Student: Which surface of the target does this nanobody cover?

Tutor: A mostly helical patch on an MmcQ/YjbR family DNA-binding protein from Ligilactobacillus. All structures and outcomes here are computed predictions, with no binding measurements behind them.

Student: The target sequence is: MNRDDFEKFVIQNYDASFDYPWKKSPRNEVFRHKDSKKWFALVMNVQKKWLGSDEDGMVDVVNLKCDKELVGSLQKEHGIFKAYHMNKENWVTVDLDGGVSDEKLKSLVRMSYDLTSGK

The starting nanobody is: QVQLVESGGGLVQAGGSLRLSCAASGFTKSPLLWGWYRQAPGKQRELVAAIIGDVLAVYADFVEGRFTISRGNAKNTVYLQMNSLSVEDTAVYYCATDDGRGGSDSNYYWGQGTQVTVSS

Co-folded model of the target and the binder:
Amino acid sequence: MNRDDFEKFVIQNYDASFDYPWKKSPRNEVFRHKDSKKWFALVMNVQKKWLGSDEDGMVDVVNLKCDKELVGSLQKEHGIFKAYHMNKENWVTVDLDGGVSDEKLKSLVRMSYDLTSGK
Amino acid sequence: QVQLVESGGGLVQAGGSLRLSCAASGFTKSPLLWGWYRQAPGKQRELVAAIIGDVLAVYADFVEGRFTISRGNAKNTVYLQMNSLSVEDTAVYYCATDDGRGGSDSNYYWGQGTQVTVSS
């Protein structure tokens, strides 16, 4: 699921909005609960080297909140990485071009949405 | 109210296999997260495997490909297939659900556990 498909999926299936809160990082896209404005997803365009690649170029990723006991095990799955800038908050980074199936990604989004509900 | 009942434990020789089952009742909604945990005497409880939704299974490092978590067709049963067992796998195995609520104890519903004993 690419970045454009991810945005459509989230907006169509969740009571969510998105915005771009950082002037210096204008491609960073935050998805929020409409009621509480709490984050449940952060889409970024990052250098491939941040994911351990030697390749030049950029890739779209999404940060998602996850259960604290699962963070270590999830990071061992193909296309799922230690969270950039959010490691201490029980988050993982998912490569949107890294072969993670739509079904897996949708399950992780549901987990993040539920974990941030009611706050 | 949700109740979880584990079964399938027992005594097995090293190198053997067991299949644990967890039957759930009292659901009003299907939980997102199901897990197997274990606790050996004098040790803290540790994650063995979890399944998120129906498709994303994750495992602790010590599993080393030997165990498989799965959900039953009716989605009120979860299984743990355990192969190539060793004496270090001896523990009480618990089934649990995590309803995905943030910021608090996430494993709210626990079974009573089933003993697995691996003899050398």
């Amino acid at each position: 699921m690419n970045r454009d498909d991810f945005e459509k999926f989230v907006i169509q299936n969740y009571d969510a909005s998105f915005d771009y809160p950082w002037k210096k990082s204008p491609r960073n896209e935050v998805f929020r609960h409409k009621d509480s404005k709490k984050w449940f997803a952060l889409v970024m365009n990052v250098q491939k080297k941040w994911l351990g690649s030697d390749e030049d170029g950029m890739v779209d990723v999404v940060n998602l909140k996850c259960d604290k006991e699962l963070v270590g095990s999830l990071q061992k799955e193909h296309g799922i990485f230690k969270a950039y800038h959010m490691n201490k908050e029980n988050w993982v980074t998912v490569d949107l071009d890294g072969g993670v199936s739509d079904e897996k990604l949708k399950s992780l989004v549901r987990m993040s949405y539920d974990l941030t509900s009611g706050k | 109210q949700v109740q979880l009942v584990e079964s399938g434990g027992g005594l097995v020789q090293a190198g053997g296999s067991l299949r644990l089952s967890c039957a759930a009742s009292g659901f009003t909604k299907s939980p997102l997260l199901w897990g197997w945990y274990r606790q050996a005497p004098g040790k803290q409880r540790e994650l063995v495997a979890a399944i998120i939704g129906d498709v994303l299974a994750v495992y602790a490092d010590f599993v080393e490909g030997r165990f498989t978590i799965s959900r039953g067709n009716a989605k009120n049963t979860v299984y743990l297939q355990m192969n190539s067992l060793s004496v270090e796998d001896t523990a009480v195995y618990y089934c649990a659900t995590d309803d995905g609520r943030g910021g608090s104890d996430s494993n709210y519903y626990w079974g009573q556990g089933t003993q697995v004993t691996v003899s050398s």

Numbering sequentially along each chain, what touches what?

Tutor: CDR1 and CDR2 cover the target's hydrophobic L70, L74, L108 and M111. Around these lie charged target residues, including D67, E69, D114 and K76, which forms a salt bridge with binder D61.

Student: The start is our current lead. In V58L/R101F, binder V58 in CDR2 rests against target S73, L74 and E77, while R101 in CDR3 grazes target D114. Beneficial, detrimental or neutral?

Tutor: Predicted detrimental. No reliable pose emerges, so the new contacts are unknown. Leucine may fit the valine's site poorly, but either edit could be responsible.

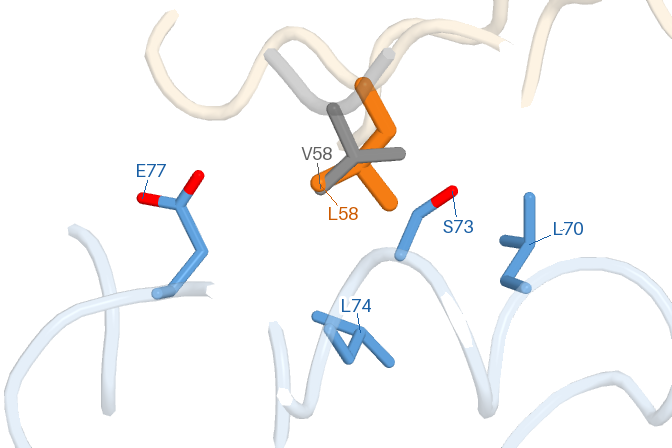
V58L beside target L70, S73, L74 and E77, with the old side chain gray, the new one orange and target residues blue. Only one of the repeated predictions is pictured each time, with dashes for its possible hydrogen bonds; a bond that most other predictions lack is treated as absent in the text.

Student: Binder S30 in CDR1 brushes target R110. Is S30G predicted to bind better?

Tutor: No, comparably, so the current lead stays. Glycine keeps the same marginal contact, suggesting the hydroxyl contributes little.

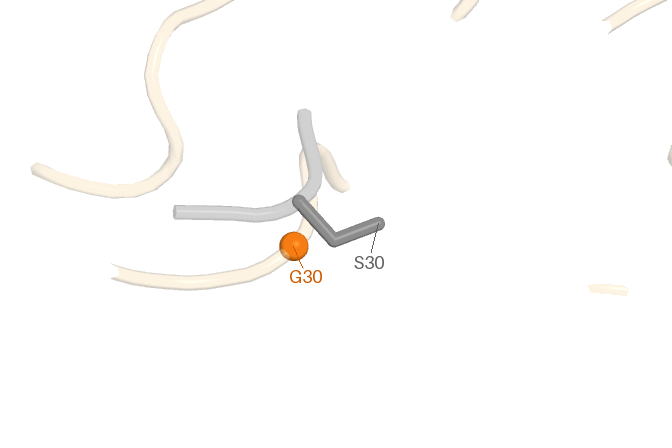
S30G, with no target residue close enough to draw.

Student: What does G100A do? This CDR3 glycine has no stable target contact.

Tutor: Predicted binding is about unchanged, and the edit is dropped. The added methyl only skims target D114.

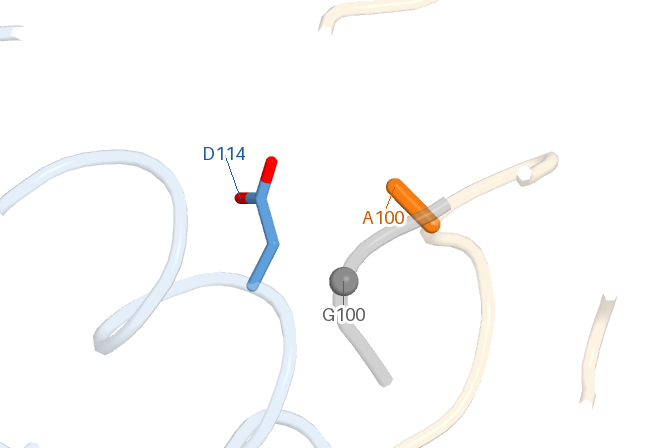
G100A near target D114, with the old binder overlaid on the new pose.

Student: I52R replaces a CDR2 side chain lying against target L70, L74 and M111. Which label fits?

Tutor: Neutral in the prediction, so isoleucine stays. Arginine keeps target M111 and forms salt bridges with D67 and D114. Binder L56 and V58 gain contacts, while L32 loses its packing and Y37 its hydrogen bond to target E69. Gains and losses plausibly cancel.

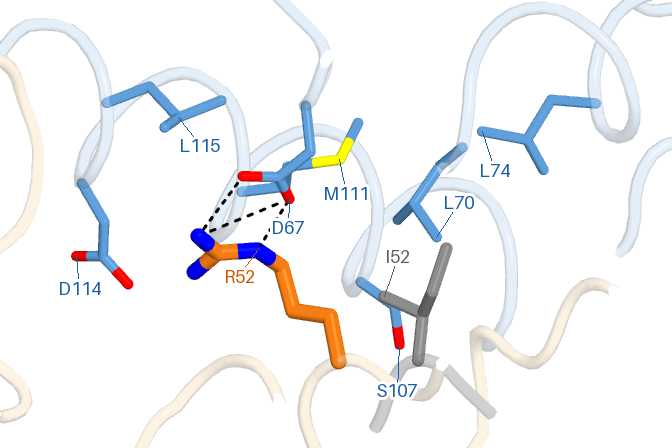
I52R among target D67, L70, L74, M111 and D114.

Student: In CDR1, K29 has no lasting contact and S30 brushes target R110. Is K29S/S30R the better binder?

Tutor: Yes, predicted better, and it becomes the current lead. Neither new residue holds the target. Binder D54 approaches the like-charged target E103, and contacts with target D67 and E69 disappear, so the contacts don't explain the gain.

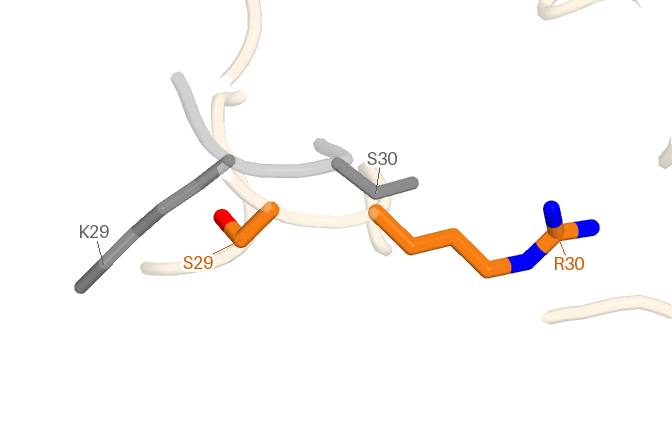
K29S/S30R, with no target residue within drawing range.

Student: Binder Y59 in CDR2 has a backbone hydrogen bond with target S73. What follows from Y59L?

Tutor: Predicted binding becomes much weaker, with no dependable pose. Leucine has the same backbone, so the aromatic ring may be helping to position this stretch.

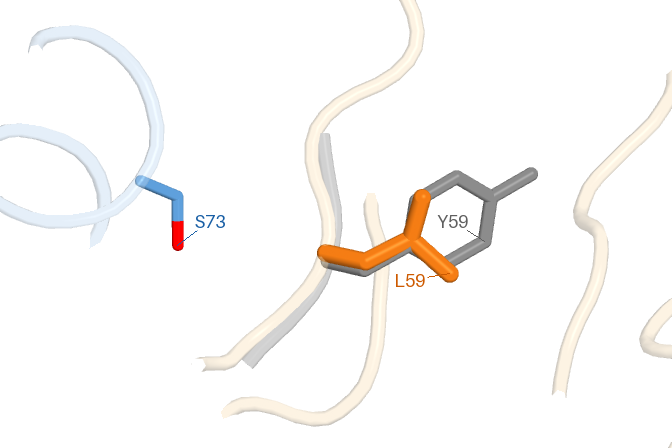
Y59L beside target S73.

Student: V55 in CDR2 leans on target E103 and K104. How would you label V55R?

Tutor: Strongly detrimental in the model, which cannot place the binder with confidence. Arginine could pair with target E103, but its length and charge may be awkward beside K104.

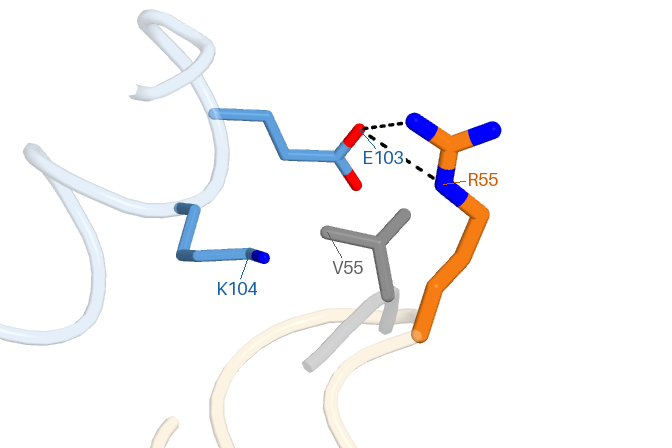
V55R beside target E103 and K104.

Student: Binder I52 now touches target L70, S107 and M111, while N107 in CDR3 has no regular partner. Does I52L/N107T bind better?

Tutor: No, it is predicted far worse, and the pose is uncertain. Moving the side chain's branch point might spoil the packing, though N107T could also contribute.

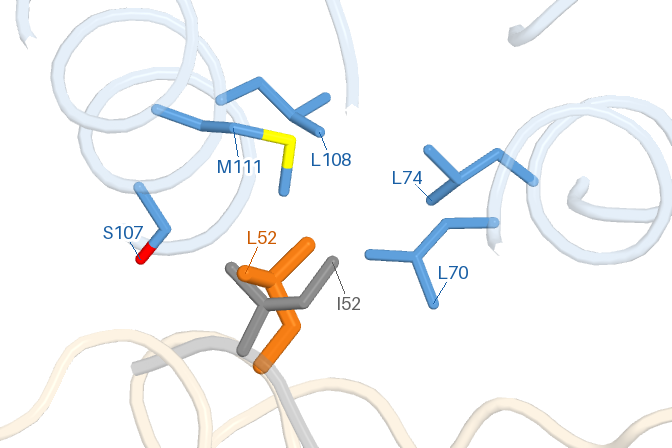
I52L among target L70, L74, S107, L108 and M111.

Student: In CDR2, A50 lightly touches target L70, and A57 target E77. What does A50L/A57H do?

Tutor: Expected binding falls sharply, with no settled pose. One or both larger side chains may lack room.

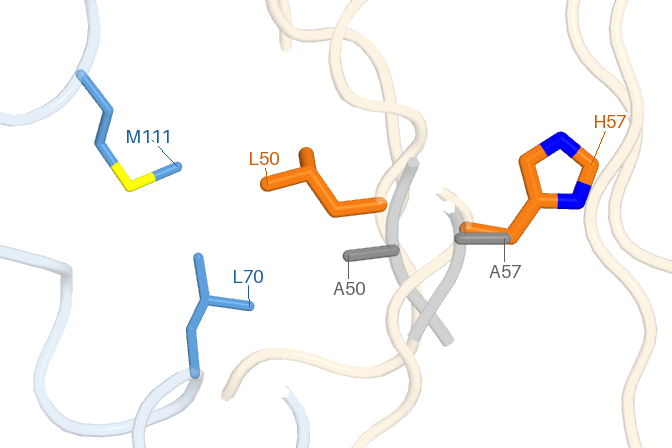
A50L/A57H with target L70 and M111.

Student: L33 in CDR1 sits against target L70. Is L33I beneficial, detrimental or neutral?

Tutor: Predicted beneficial, and it joins the current lead. Isoleucine touches both L70 and M111 on the target, and binder G103 gains a backbone hydrogen bond with target D114. Branching nearer the backbone seems to suit this hydrophobic patch.

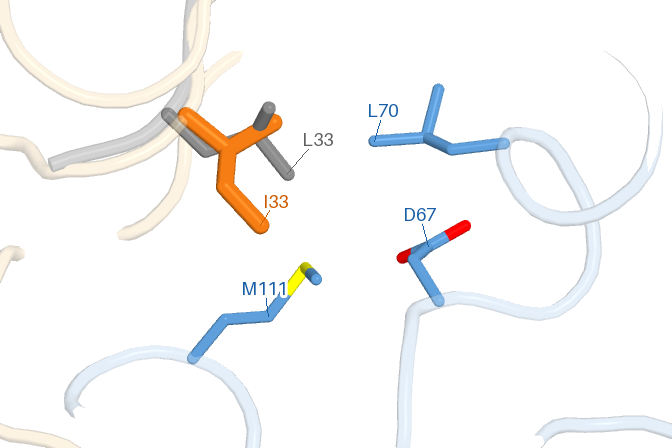
L33I beside target D67, L70 and M111.

Student: Binder A50 now rests on target L70, and I52 on L70, L74, S107 and M111. Is A50Y/I52V an improvement?

Tutor: No, predicted far worse, without a trustworthy pose. Tyrosine may crowd the interface or valine may leave a gap, and this design cannot separate the two.

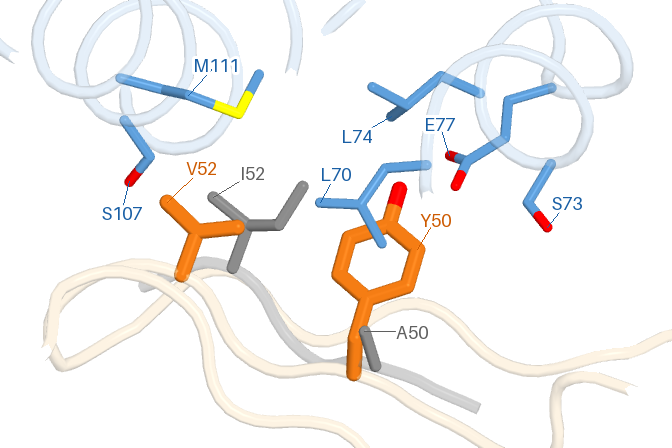
A50Y/I52V among target L70, S73, L74, E77, S107 and M111.

Student: D99S/D105S replaces two CDR3 aspartates, neither in steady contact. What happens to binding?

Tutor: It is predicted to strengthen, making this the current lead. Binder S105 hydrogen-bonds to target E69 and S99 stays free, although binder A50 and G103 lose their contacts. The new bond may help, as may shedding negative charge near an acidic surface.

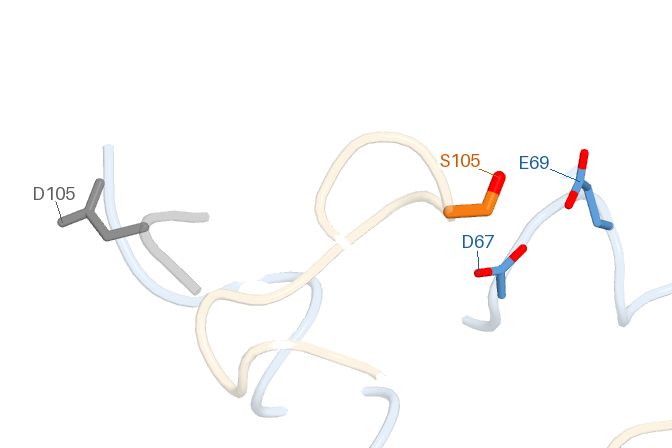
D105S near target D67 and E69, with the old binder overlaid on the new pose.

Student: Binder R30 has no stable contact, and R101 grazes target D114. Your label for R30S/R101K?

Tutor: Beneficial, by prediction, and both edits carry forward. Neither new residue engages the target steadily, but binder I33 reaches target D67, A50 regains target L70, and G103 bonds backbone to backbone with target K68. Binder L56 loses target E77. The benefit may come indirectly from loop repositioning.

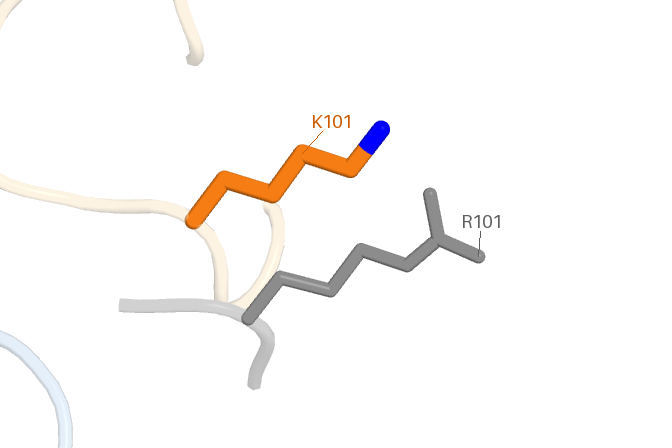
R101K, with no target residue near enough to show.

Student: G103L changes that CDR3 glycine bonded to target K68. Does it bind better?

Tutor: No, predicted worse. Leucine makes a backbone hydrogen bond with target D67 instead. Despite new hydrogen bonds elsewhere, binder I33, L47 and S105 lose contacts with target D67, L70 and E69, respectively. Glycine may allow a loop shape that larger residues resist.

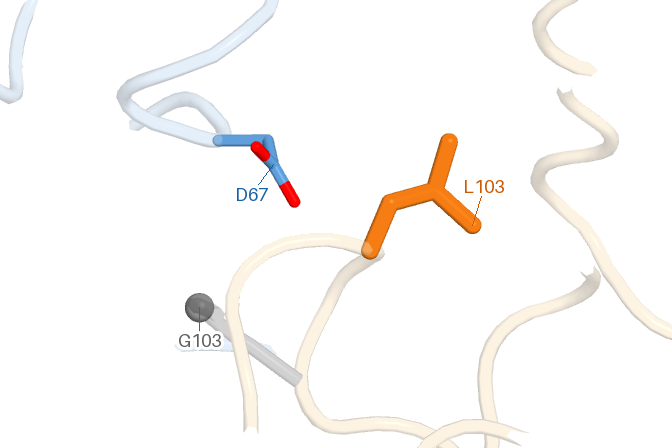
G103L near target D67, with the old binder overlaid on the new pose.

Student: Binder I33 touches target D67, L70 and M111, and binder V58 touches target S73, L74 and E77. What is the effect of I33Y/V58R?

Tutor: Computed binding becomes far weaker, with no credible pose. Both edits put bulkier, more polar groups into seemingly snug sites, and either might disrupt them.

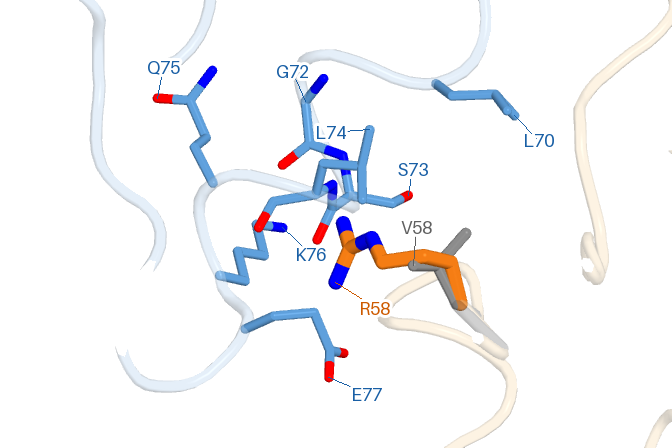
V58R overlaid on the earlier design's pose, near target S73, L74, K76 and E77.

Student: Binder I52 contacts target L70, L74 and S107. Y108 in CDR3 lies against target D67 and E69, hydrogen-bonding to D67. How does I52A/Y108F rate?

Tutor: Strongly detrimental in the prediction, with the pose unresolved. Alanine removes hydrophobic bulk and phenylalanine removes a hydroxyl, so either loss could matter.

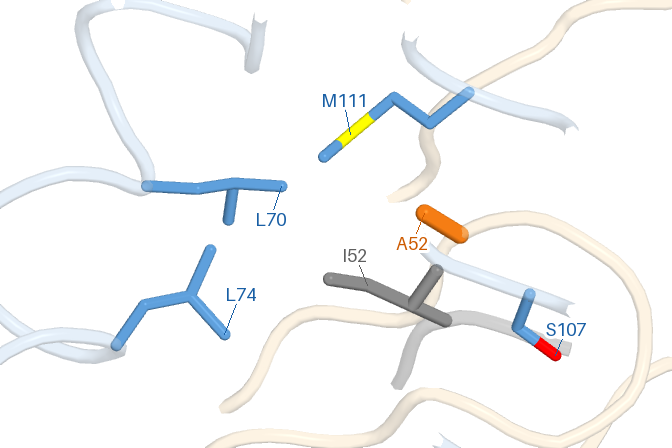
I52A among target L70, L74, S107 and M111.

Student: Binder V55 meets target E103 and K104, while binder G103 bonds to target K68. Does V55R/G103E beat the current lead?

Tutor: No, predicted worse. Arginine does form a salt bridge with target E103, but the binder's new glutamate only skims target D67 and L115. The K68 bond goes, and binder I33 and Y108 lose packing. The salt bridge apparently cannot offset these losses.

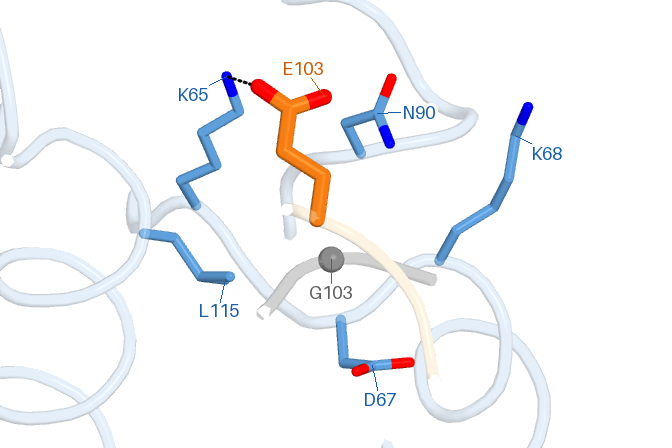
G103E near target K65, D67, K68, N90 and L115.

Student: Binder G100 now brushes target D114. What does G100K change?

Tutor: Essentially nothing in predicted binding, so the current lead stands. Lysine also just grazes target D114, forming no salt bridge.

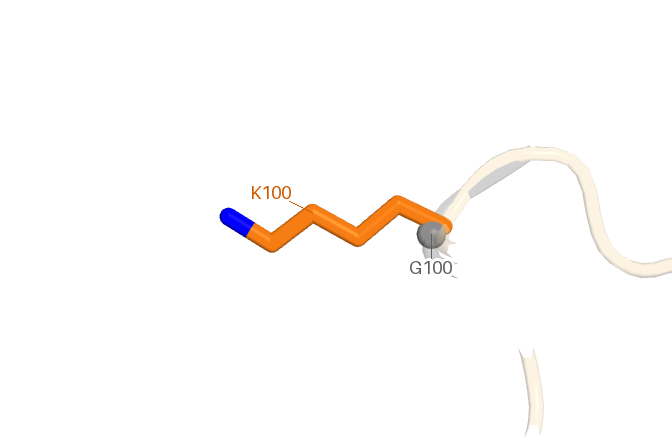
G100K, with no target residue close enough to appear.

Student: Which design is best overall?

Tutor: The one carrying K29S/L33I/D99S/R101K/D105S, with position 30 back to serine. It is predicted to bind far better than the start, and its interface is modelled with confidence.

Its sequence is: QVQLVESGGGLVQAGGSLRLSCAASGFTSSPLIWGWYRQAPGKQRELVAAIIGDVLAVYADFVEGRFTISRGNAKNTVYLQMNSLSVEDTAVYYCATDSGKGGSSSNYYWGQGTQVTVSS

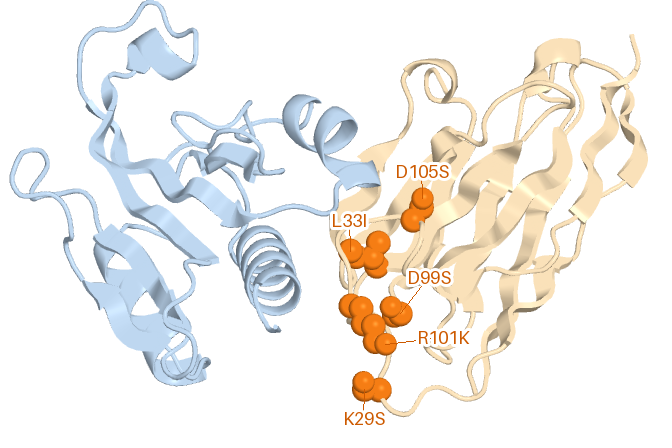
The final complex, with the target pale blue, the binder pale orange and side chains that differ from the start as orange spheres.

Student: So what does this target want from a binder?

Tutor: The predictions favor compact hydrophobic side chains over the helices bearing target L70, L74 and M111. On the binder, that means isoleucine at 33 and 52, alanine at 50, valine at 55 and 58, and leucine at 32, 47 and 56. Arginine is tolerated at 52, without gain.

At the polar edge, they favor binder G103 against the backbone of target K68, and hydroxyl-bearing S105 and Y108 facing target E69 and D67. Binder D61 keeps its pairing with target K76, and Y59 is best retained.

They disfavor arginine at binder 55 and designs with added bulk at 50, 58 or 103, though much of that evidence comes from paired edits. A new salt bridge is no assurance of better predicted binding when existing packing is lost.